Interviewer: The target is 7,8-dihydroneopterin aldolase from Alphaproteobacteria: MKQKIFIENFKTFASIGVYEHEKKDKQEIIINLEIILKKNKNLILDKLNNVSDYGQFRKIILNVIDFTHYNLLETLCDEIVKKIIKIDSVKKVKIKITKPKAFKDCEVSVQFSNN

The starting antibody Fv, numbered sequentially along its heavy (H:) and light (L:) chains, is: VH: QVQLVQSGAEVKKPGSSVKVSCKASGGSLSYHTVGWVRQAPGQGLEWVGSVYPLAETANYARKFQGRVTITADKSSNIAYMELTSLRFEDTAVYYCARSLLYRNSDGRLRLSDALAVWGQGTTVTVSS VL: QSALTQPPSASGSPGQSVTISCTGTYNDPGLFDFLSWYQQHAGKVPKLMIFELDKRPSGVPDRFSGSKSGNTASLTVSGLQAEDEADYYCSSYLRKLRRYVFGGGTKLTVL

The two are predicted to dock like this:
Amino acid sequence: MKQKIFIENFKTFASIGVYEHEKKDKQEIIINLEIILKKNKNLILDKLNNVSDYGQFRKIILNVIDFTHYNLLETLCDEIVKKIIKIDSVKKVKIKITKPKAFKDCEVSVQFSNN
Amino acid sequence: QVQLVQSGAEVKKPGSSVKVSCKASGGSLSYHTVGWVRQAPGQGLEWVGSVYPLAETANYARKFQGRVTITADKSSNIAYMELTSLRFEDTAVYYCARSLLYRNSDGRLRLSDALAVWGQGTTVTVSS
Amino acid sequence: QSALTQPPSASGSPGQSVTISCTGTYNDPGLFDFLSWYQQHAGKVPKLMIFELDKRPSGVPDRFSGSKSGNTASLTVSGLQAEDEADYYCSSYLRKLRRYVFGGGTKLTVL
């Protein structure tokens, strides 16, 4: 039995890109995160600690985004996954980061999985 | 149209504390840096500190480190600055300000750290 | 000890151009990456006039311009008008430190 957590359509601003105009101001990104948890016996007990787990992942994403400028979306994806997979309850992580304004007629996304 | 409305004037004694609120309407504080800037009578602008509400991270000017706490309540769209161990030289108008959200020439939304939207200021007077 | 130094005053007559300087105390290569200019009329709140050295927010007249030469940023007010009489502050955001620094301010008088 697999328990999954999803963070869907998380919109924020990040410093991303190789061009000079991208290195100063932040631009909009959309983050979709899927986490597969290890088997959790505490699910039966319905404790408040299980609710706060979602906030932990969101906080990690924001701290990584705020840390530095990233030239590539792949690098940002990798740094987020590295931090989240270190959490004992986490089995697998999948992240997709979208630049919705990359082109006038389409969006550009990068997806990264560990395992 | 984003507006920042601050709490009212305060008269405090030396050694006490003050907590000033800054509520945004017409727009969110979430993605923005919220700065606190003070101005003593007849003096210039002085940065006190700032908070990034989404990440709950705060940074303070060295001279206020240990005496100031800056926070934000994302659900209520309110930022707070608390200054403790008040001294006579802390008498000033305290402003909150939100970072700039603008569209570039391509129409793309951009977020700058420049402080664009300012509250009306809160006068804090420290006297015995 | 401010990292940004401004002259305490500047003046000009209507229609002239006036330049207000903002000089780094040290040669800090990042000091002007996120430099802003603020206007403050007596008894009023500050208003952002220039950000990122030379960009104008919406609603700021194009007679306000920003520039840099070496270790000095400049605000130029062309076609000087009576309402331009105010205090002007430069400010830098130091991104690596996540800190703001303000210059001491310049009182602009319109003669």

Designer: Nothing here is measured; every structure and every effect on binding is a model's prediction.

Interviewer: Should H:L111Y be avoided?

Designer: Yes, predicted binding drops sharply. In CDR-H3, H:Leu111 rests against the target's Phe13 and Lys26 and shares a backbone hydrogen bond with Lys26. With tyrosine, the model finds no reliable binding position. The site may need leucine's particular shape, which a polar-tipped ring cannot imitate.

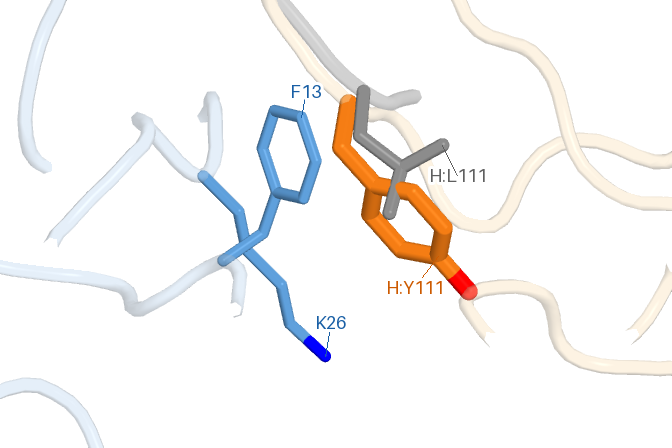
H:L111Y is shown with the old side chain gray, the new one orange, and target Phe13 and Lys26 blue. In every panel, a dashed line is a polar contact in that particular model; the discussion ignores those that don't recur across predictions.

Interviewer: Choose one label for H:L111H/L:R95P: beneficial, detrimental, or neutral.

Designer: Detrimental, and strongly so in the prediction. Besides replacing the same leucine, this removes CDR-L3's L:Arg95, which hydrogen-bonds to the backbone of target Lys23 and Lys24. Proline cannot donate those bonds. No dependable complex emerges, and either mutation could be responsible.

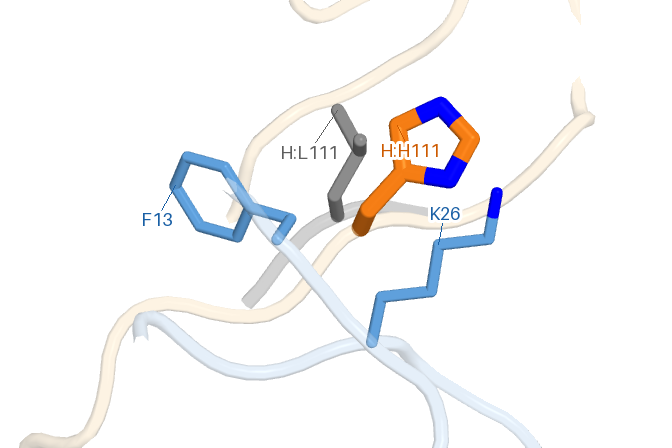
H:L111H is overlaid on the earlier design's pose beside target Phe13 and Lys26.

Interviewer: How would H:R108D/L:R98K change the binder's engagement with the target?

Designer: It strengthens predicted engagement, making this the best design so far. In CDR-H3, H:Asp108 gives up arginine's hydrogen bonds to the backbone of target Lys101 and Ala102 and lies against Lys101. In CDR-L3, L:Lys98 keeps arginine's salt bridge and hydrogen bond to target Asp66. An acid plausibly suits a neighboring lysine better, but the two mutations' effects cannot be separated.

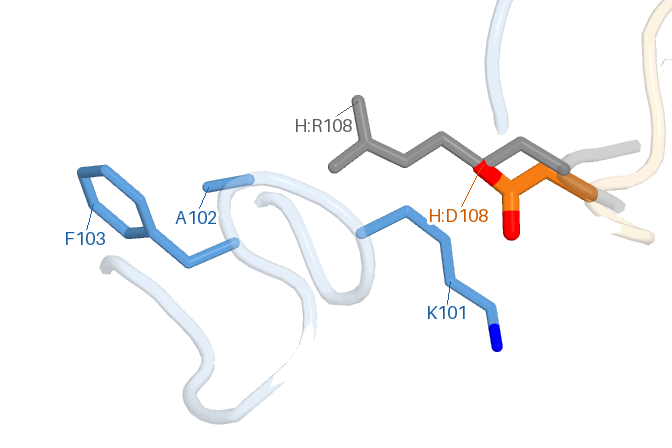
H:R108D appears with target Lys101, Ala102 and Phe103.

Interviewer: Could L:F34V cost the binder some of its grip?

Designer: No, the modelled grip tightens, and the mutation is kept. This CDR-L1 phenylalanine leans on target Lys24, whereas valine only grazes it. L:Lys55 loses its salt bridge to target Asp25, but H:Arg110 gains one, plus hydrogen bonds to the backbone of target His21 and Asp25. Removing the ring may let CDR-H3 settle more favorably.

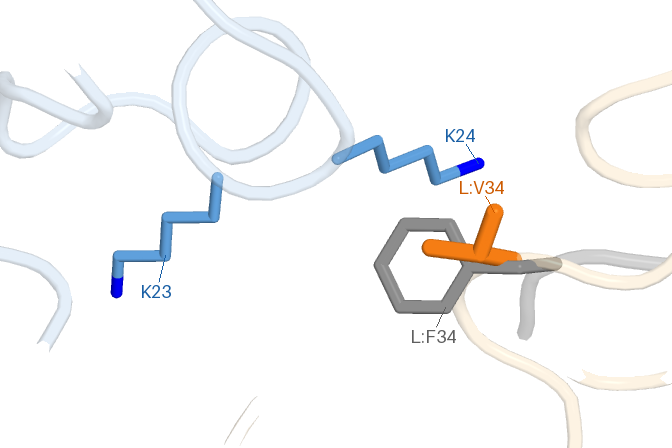
L:F34V is drawn beside target Lys23 and Lys24.

Interviewer: Rate H:T33I: helps, hurts, or neutral?

Designer: Neutral, by prediction, so threonine stays. Neither residue makes a lasting target contact from this CDR-H1 position. Salt bridges appear elsewhere, from H:Asp113 to target Lys26 and from L:Lys55 to target Asp25, without a net benefit.

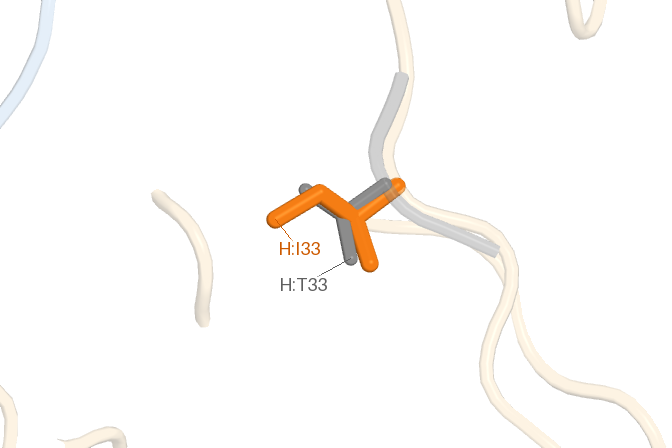
H:T33I is shown with no target residue near enough to draw.

Interviewer: Should H:A55P be avoided?

Designer: Yes, binding is expected to drop. Both alanine and proline touch target Leu62 from CDR-H2. However, H:Glu56 loses its salt bridge to target Lys59, and H:Tyr52 and H:Leu109 come away from target Asp66 and Glu28, respectively. Proline's rigidity may distort the loop, and a salt bridge gained between L:Lys98 and Asp66 does not compensate.

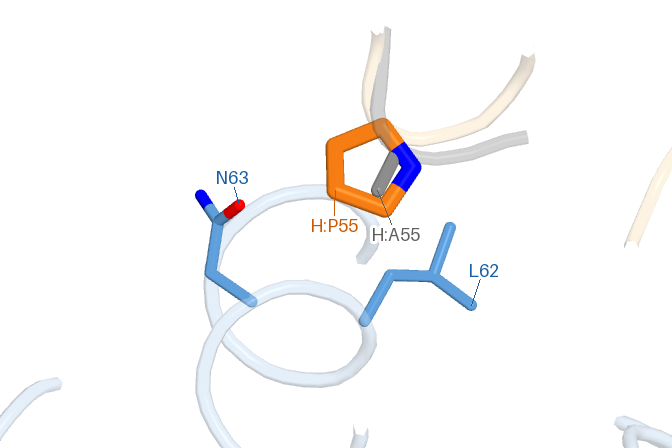
H:A55P appears beside target Leu62 and Asn63.

Interviewer: Which label fits H:L54K/H:R110Y: beneficial, detrimental, or neutral?

Designer: Detrimental, with a large predicted loss. The model cannot place the antibody with confidence. Lysine puts a charge where CDR-H2's H:Leu54 meets the target's nonpolar Leu62, and tyrosine cannot reproduce the salt bridge from CDR-H3's H:Arg110 to target Asp25. Both are plausible causes.

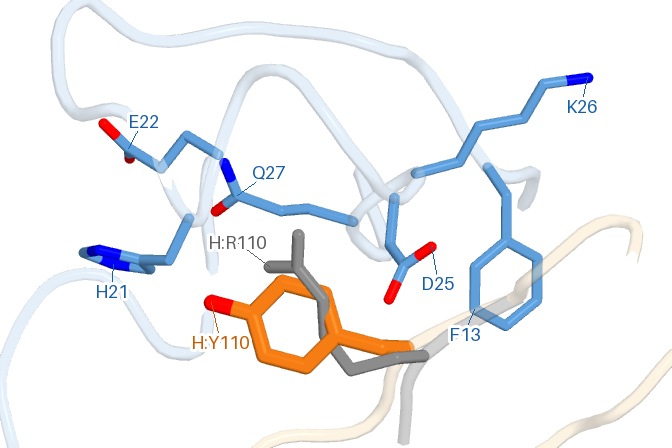
H:R110Y is shown among target residues including His21, Asp25 and Gln27.

Interviewer: How would H:R110E/H:L111I change engagement?

Designer: It greatly weakens predicted engagement, leaving no trustworthy pose. Glutamate would face target Asp25 with a like charge. Isoleucine is as nonpolar as leucine but branches nearer the backbone, which might spoil the fit against target Phe13 and Lys26.

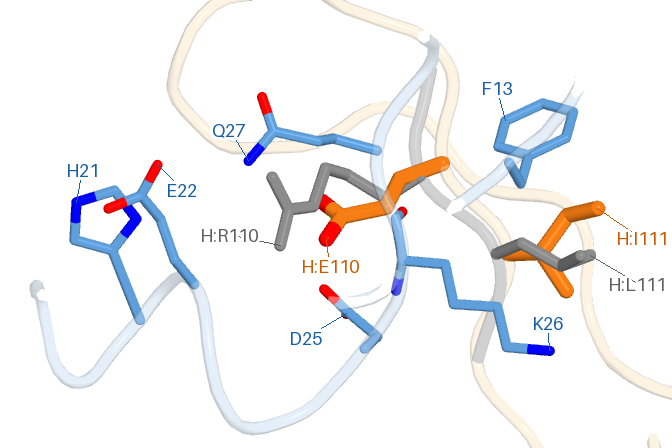
H:R110E/H:L111I is overlaid on the earlier design's pose near target Phe13, Asp25 and Lys26.

Interviewer: Could H:R110T/L:E52R cost the binder some grip?

Designer: Yes, the computed grip loosens greatly. H:Thr110 still touches target Asp25 but lacks arginine's salt bridge, hydrogen bonds and contact with target Gln27. In CDR-L2, L:Arg52 replaces a like-charge pairing with a salt bridge to Asp25, while other binder residues lose hold of target Glu28 and Phe67. Supplying the positive charge from another loop is apparently not enough.

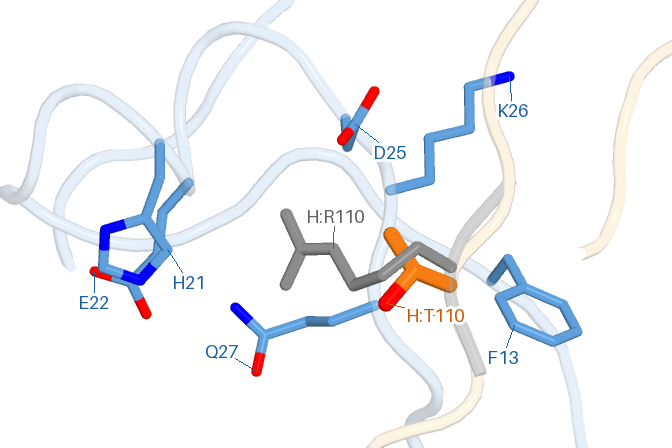
H:R110T appears with target residues including His21, Asp25 and Gln27.

Interviewer: Rate H:L101F/H:L111F: helps, hurts, or neutral?

Designer: It hurts badly in the prediction. Both CDR-H3 leucines nestle against target Phe13, and with phenylalanines no convincing complex forms. Aromatic rings can stack, but these probably fit the space around Phe13 less well than the leucines do.

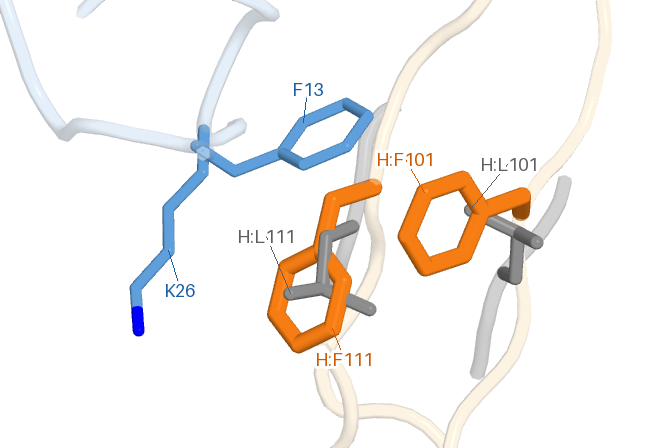
H:L101F/H:L111F is drawn with target Phe13 and Lys26.

Interviewer: Should H:T57I/L:V34Y be avoided?

Designer: Yes, predicted binding falls. In CDR-H2, H:Ile57 presses on target Asp66, which threonine only brushes. L:Tyr34 lies against target Lys24 and hydrogen-bonds to the backbone of target Lys23. Yet H:Arg110 and L:Lys98 lose hydrogen bonds to the target backbone at Asp25 and Phe67. This fits the idea that a ring at L:34 hinders CDR-H3, though the isoleucine may contribute.

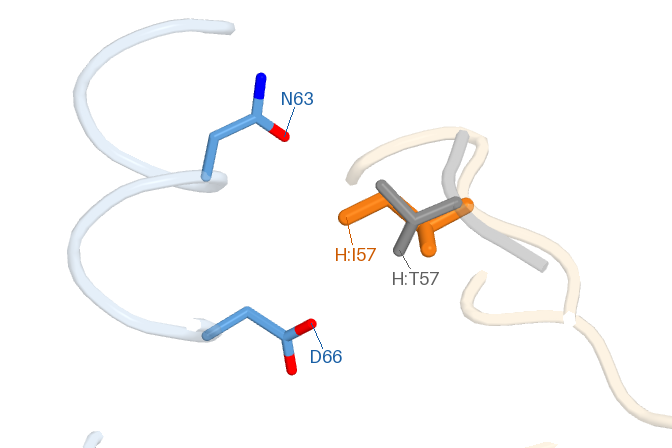
H:T57I is shown beside target Asn63 and Asp66.

Interviewer: Choose a label for H:V34I: beneficial, detrimental, or neutral.

Designer: Neutral in the model, and it is not carried forward. Neither valine nor isoleucine consistently reaches the target from this CDR-H1 position, so the extra carbon presumably changes little.

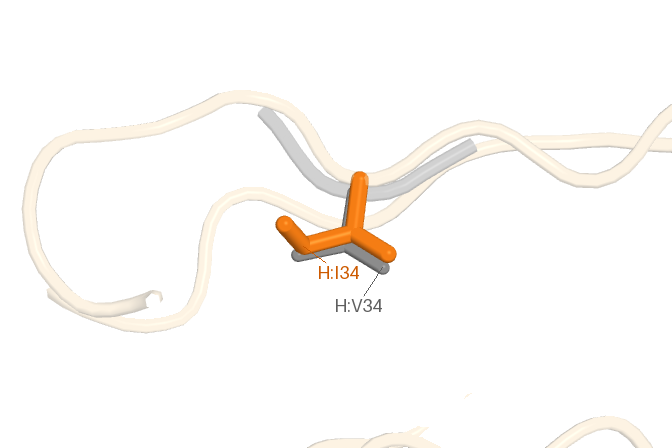
H:V34I appears without any target residue close enough to include.

Interviewer: How would H:Y31L change engagement?

Designer: It leaves predicted engagement about the same, and tyrosine stays. In CDR-H1, H:Tyr31 rests on target Thr12 and Phe13, while leucine hardly reaches them. That packing seems to contribute little.

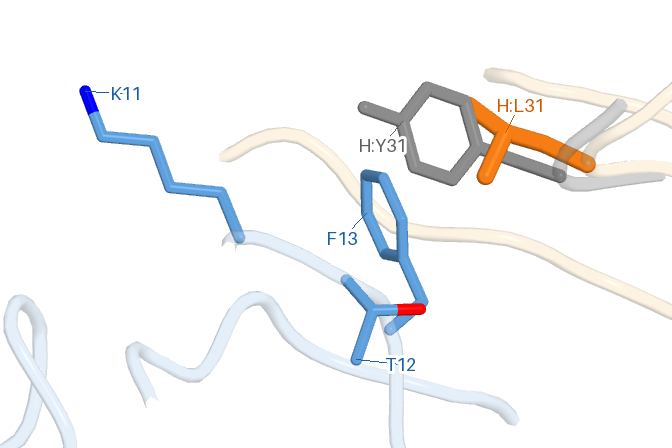
H:Y31L is drawn with target Lys11, Thr12 and Phe13.

Interviewer: Could L:D33L/L:L53D cost the binder some of its grip?

Designer: No, the predicted grip tightens, and both mutations join the best design so far. CDR-L1's L:Asp33 only skims target Lys24, and its replacement makes no stable contact. In CDR-L2, L:Asp53 forms a salt bridge with Lys24 where leucine has no steady partner. In effect the acid moves to where it can pair, a likely explanation, although neither mutation is seen alone.

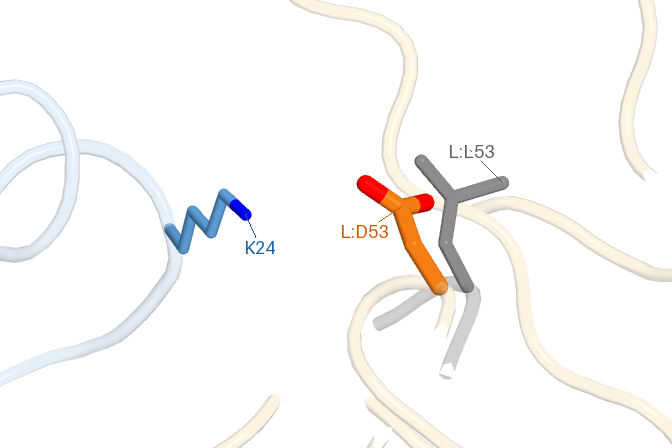
L:L53D is shown next to target Lys24.

Interviewer: Rate H:D108T/L:D53T: helps, hurts, or neutral?

Designer: It hurts, by a wide computed margin. H:Thr108 scarcely meets target Lys101, L:Thr53 loses the salt bridge to target Lys24, and the bridge from H:Glu56 to target Lys59 also disappears. Neutral side chains probably complement these lysines poorly, but each mutation's share is unknown.

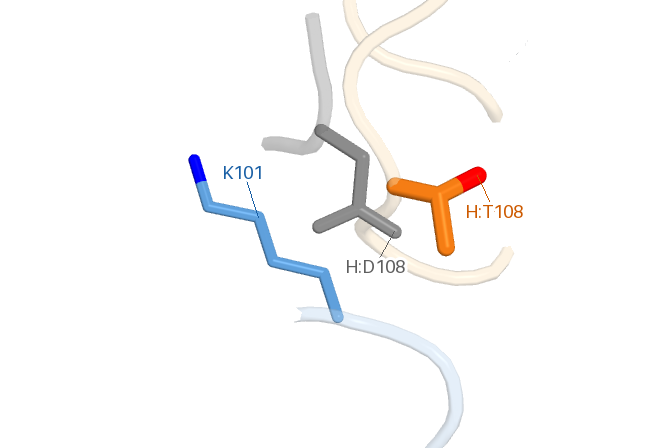
H:D108T appears beside target Lys101.

Interviewer: Should H:E56W/H:R110Y be avoided?

Designer: Yes, expected binding drops steeply. Uncharged rings replace the salt-bridge partners of target Lys59 and Asp25, and the antibody's placement becomes uncertain. Lost charge pairing, added bulk or both could explain it.

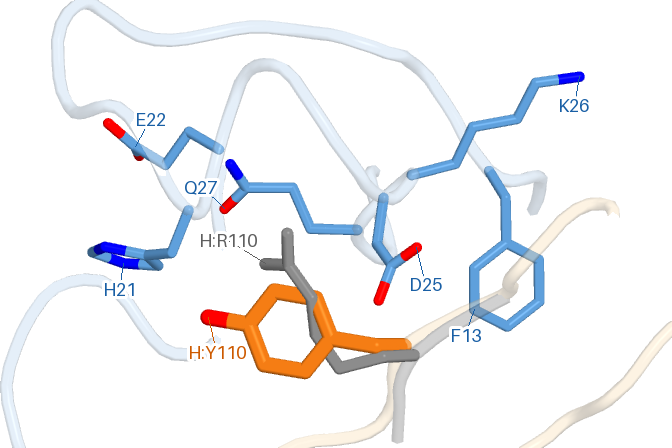
H:R110Y is drawn near target residues including His21, Asp25 and Gln27.

Interviewer: Is H:L54Q/H:S112R beneficial, detrimental, or neutral?

Designer: Strongly detrimental, the model predicts. H:Gln54 keeps the contact with target Leu62 and adds hydrogen bonds to target Lys11, Thr12 and Arg58. In CDR-H3, H:Arg112 forms a salt bridge with target Asp25, which serine only grazes, and bonds to the backbone of target Lys24. Meanwhile, H:Tyr102 and L:Glu52 lose their packing against Asp25, and H:Arg110 loses its bond to target His21. Crowding around Asp25 is possible, but the contacts do not fully explain so large a loss.

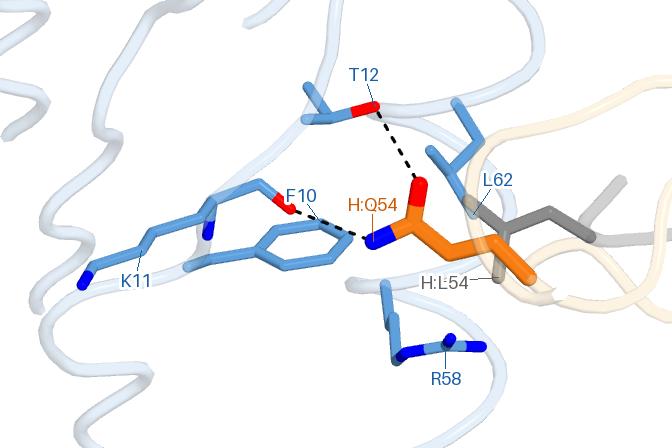
H:L54Q is shown with target residues including Lys11, Thr12, Arg58 and Leu62.

Interviewer: Which design is best overall?

Designer: The one carrying H:R108D/L:D33L/L:F34V/L:L53D/L:R98K. It is predicted to bind far better than the start, with moderate confidence in the interface. Its sequence is: VH: QVQLVQSGAEVKKPGSSVKVSCKASGGSLSYHTVGWVRQAPGQGLEWVGSVYPLAETANYARKFQGRVTITADKSSNIAYMELTSLRFEDTAVYYCARSLLYRNSDGDLRLSDALAVWGQGTTVTVSS VL: QSALTQPPSASGSPGQSVTISCTGTYNDPGLFLVLSWYQQHAGKVPKLMIFEDDKRPSGVPDRFSGSKSGNTASLTVSGLQAEDEADYYCSSYLRKLKRYVFGGGTKLTVL

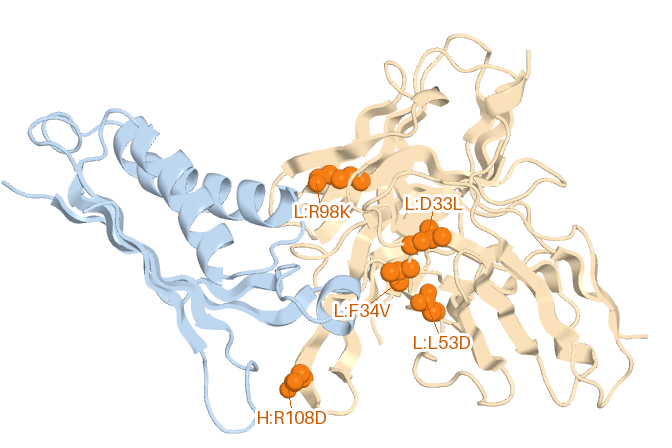
The final complex shows the target in pale blue, the binder in pale orange, and side chains that differ from the start as orange spheres.

Interviewer: What does this target want from a binder?

Designer: The predictions favor CDR-H3 leucines at H:101, H:109 and H:111 around target Phe13. Every variant replacing H:Leu111 fares far worse, though only tyrosine is examined alone. They also favor H:Arg110 alongside H:Tyr102 at target Asp25. Every variant lacking that arginine is far worse too, always with a second mutation present.

Around this core, the favored design sets acids against the target's lysines: L:Asp53 at Lys24, H:Glu56 at Lys59 and H:Asp108 at Lys101. It has a small valine at L:34, nonpolar H:Leu54 on target Leu62, and basic L:Arg95 and L:Lys98 bonding to the target backbone.

The predictions argue against rings at H:111 and L:34, proline at H:55, and disturbing the existing network at target Asp25, even in exchange for new contacts.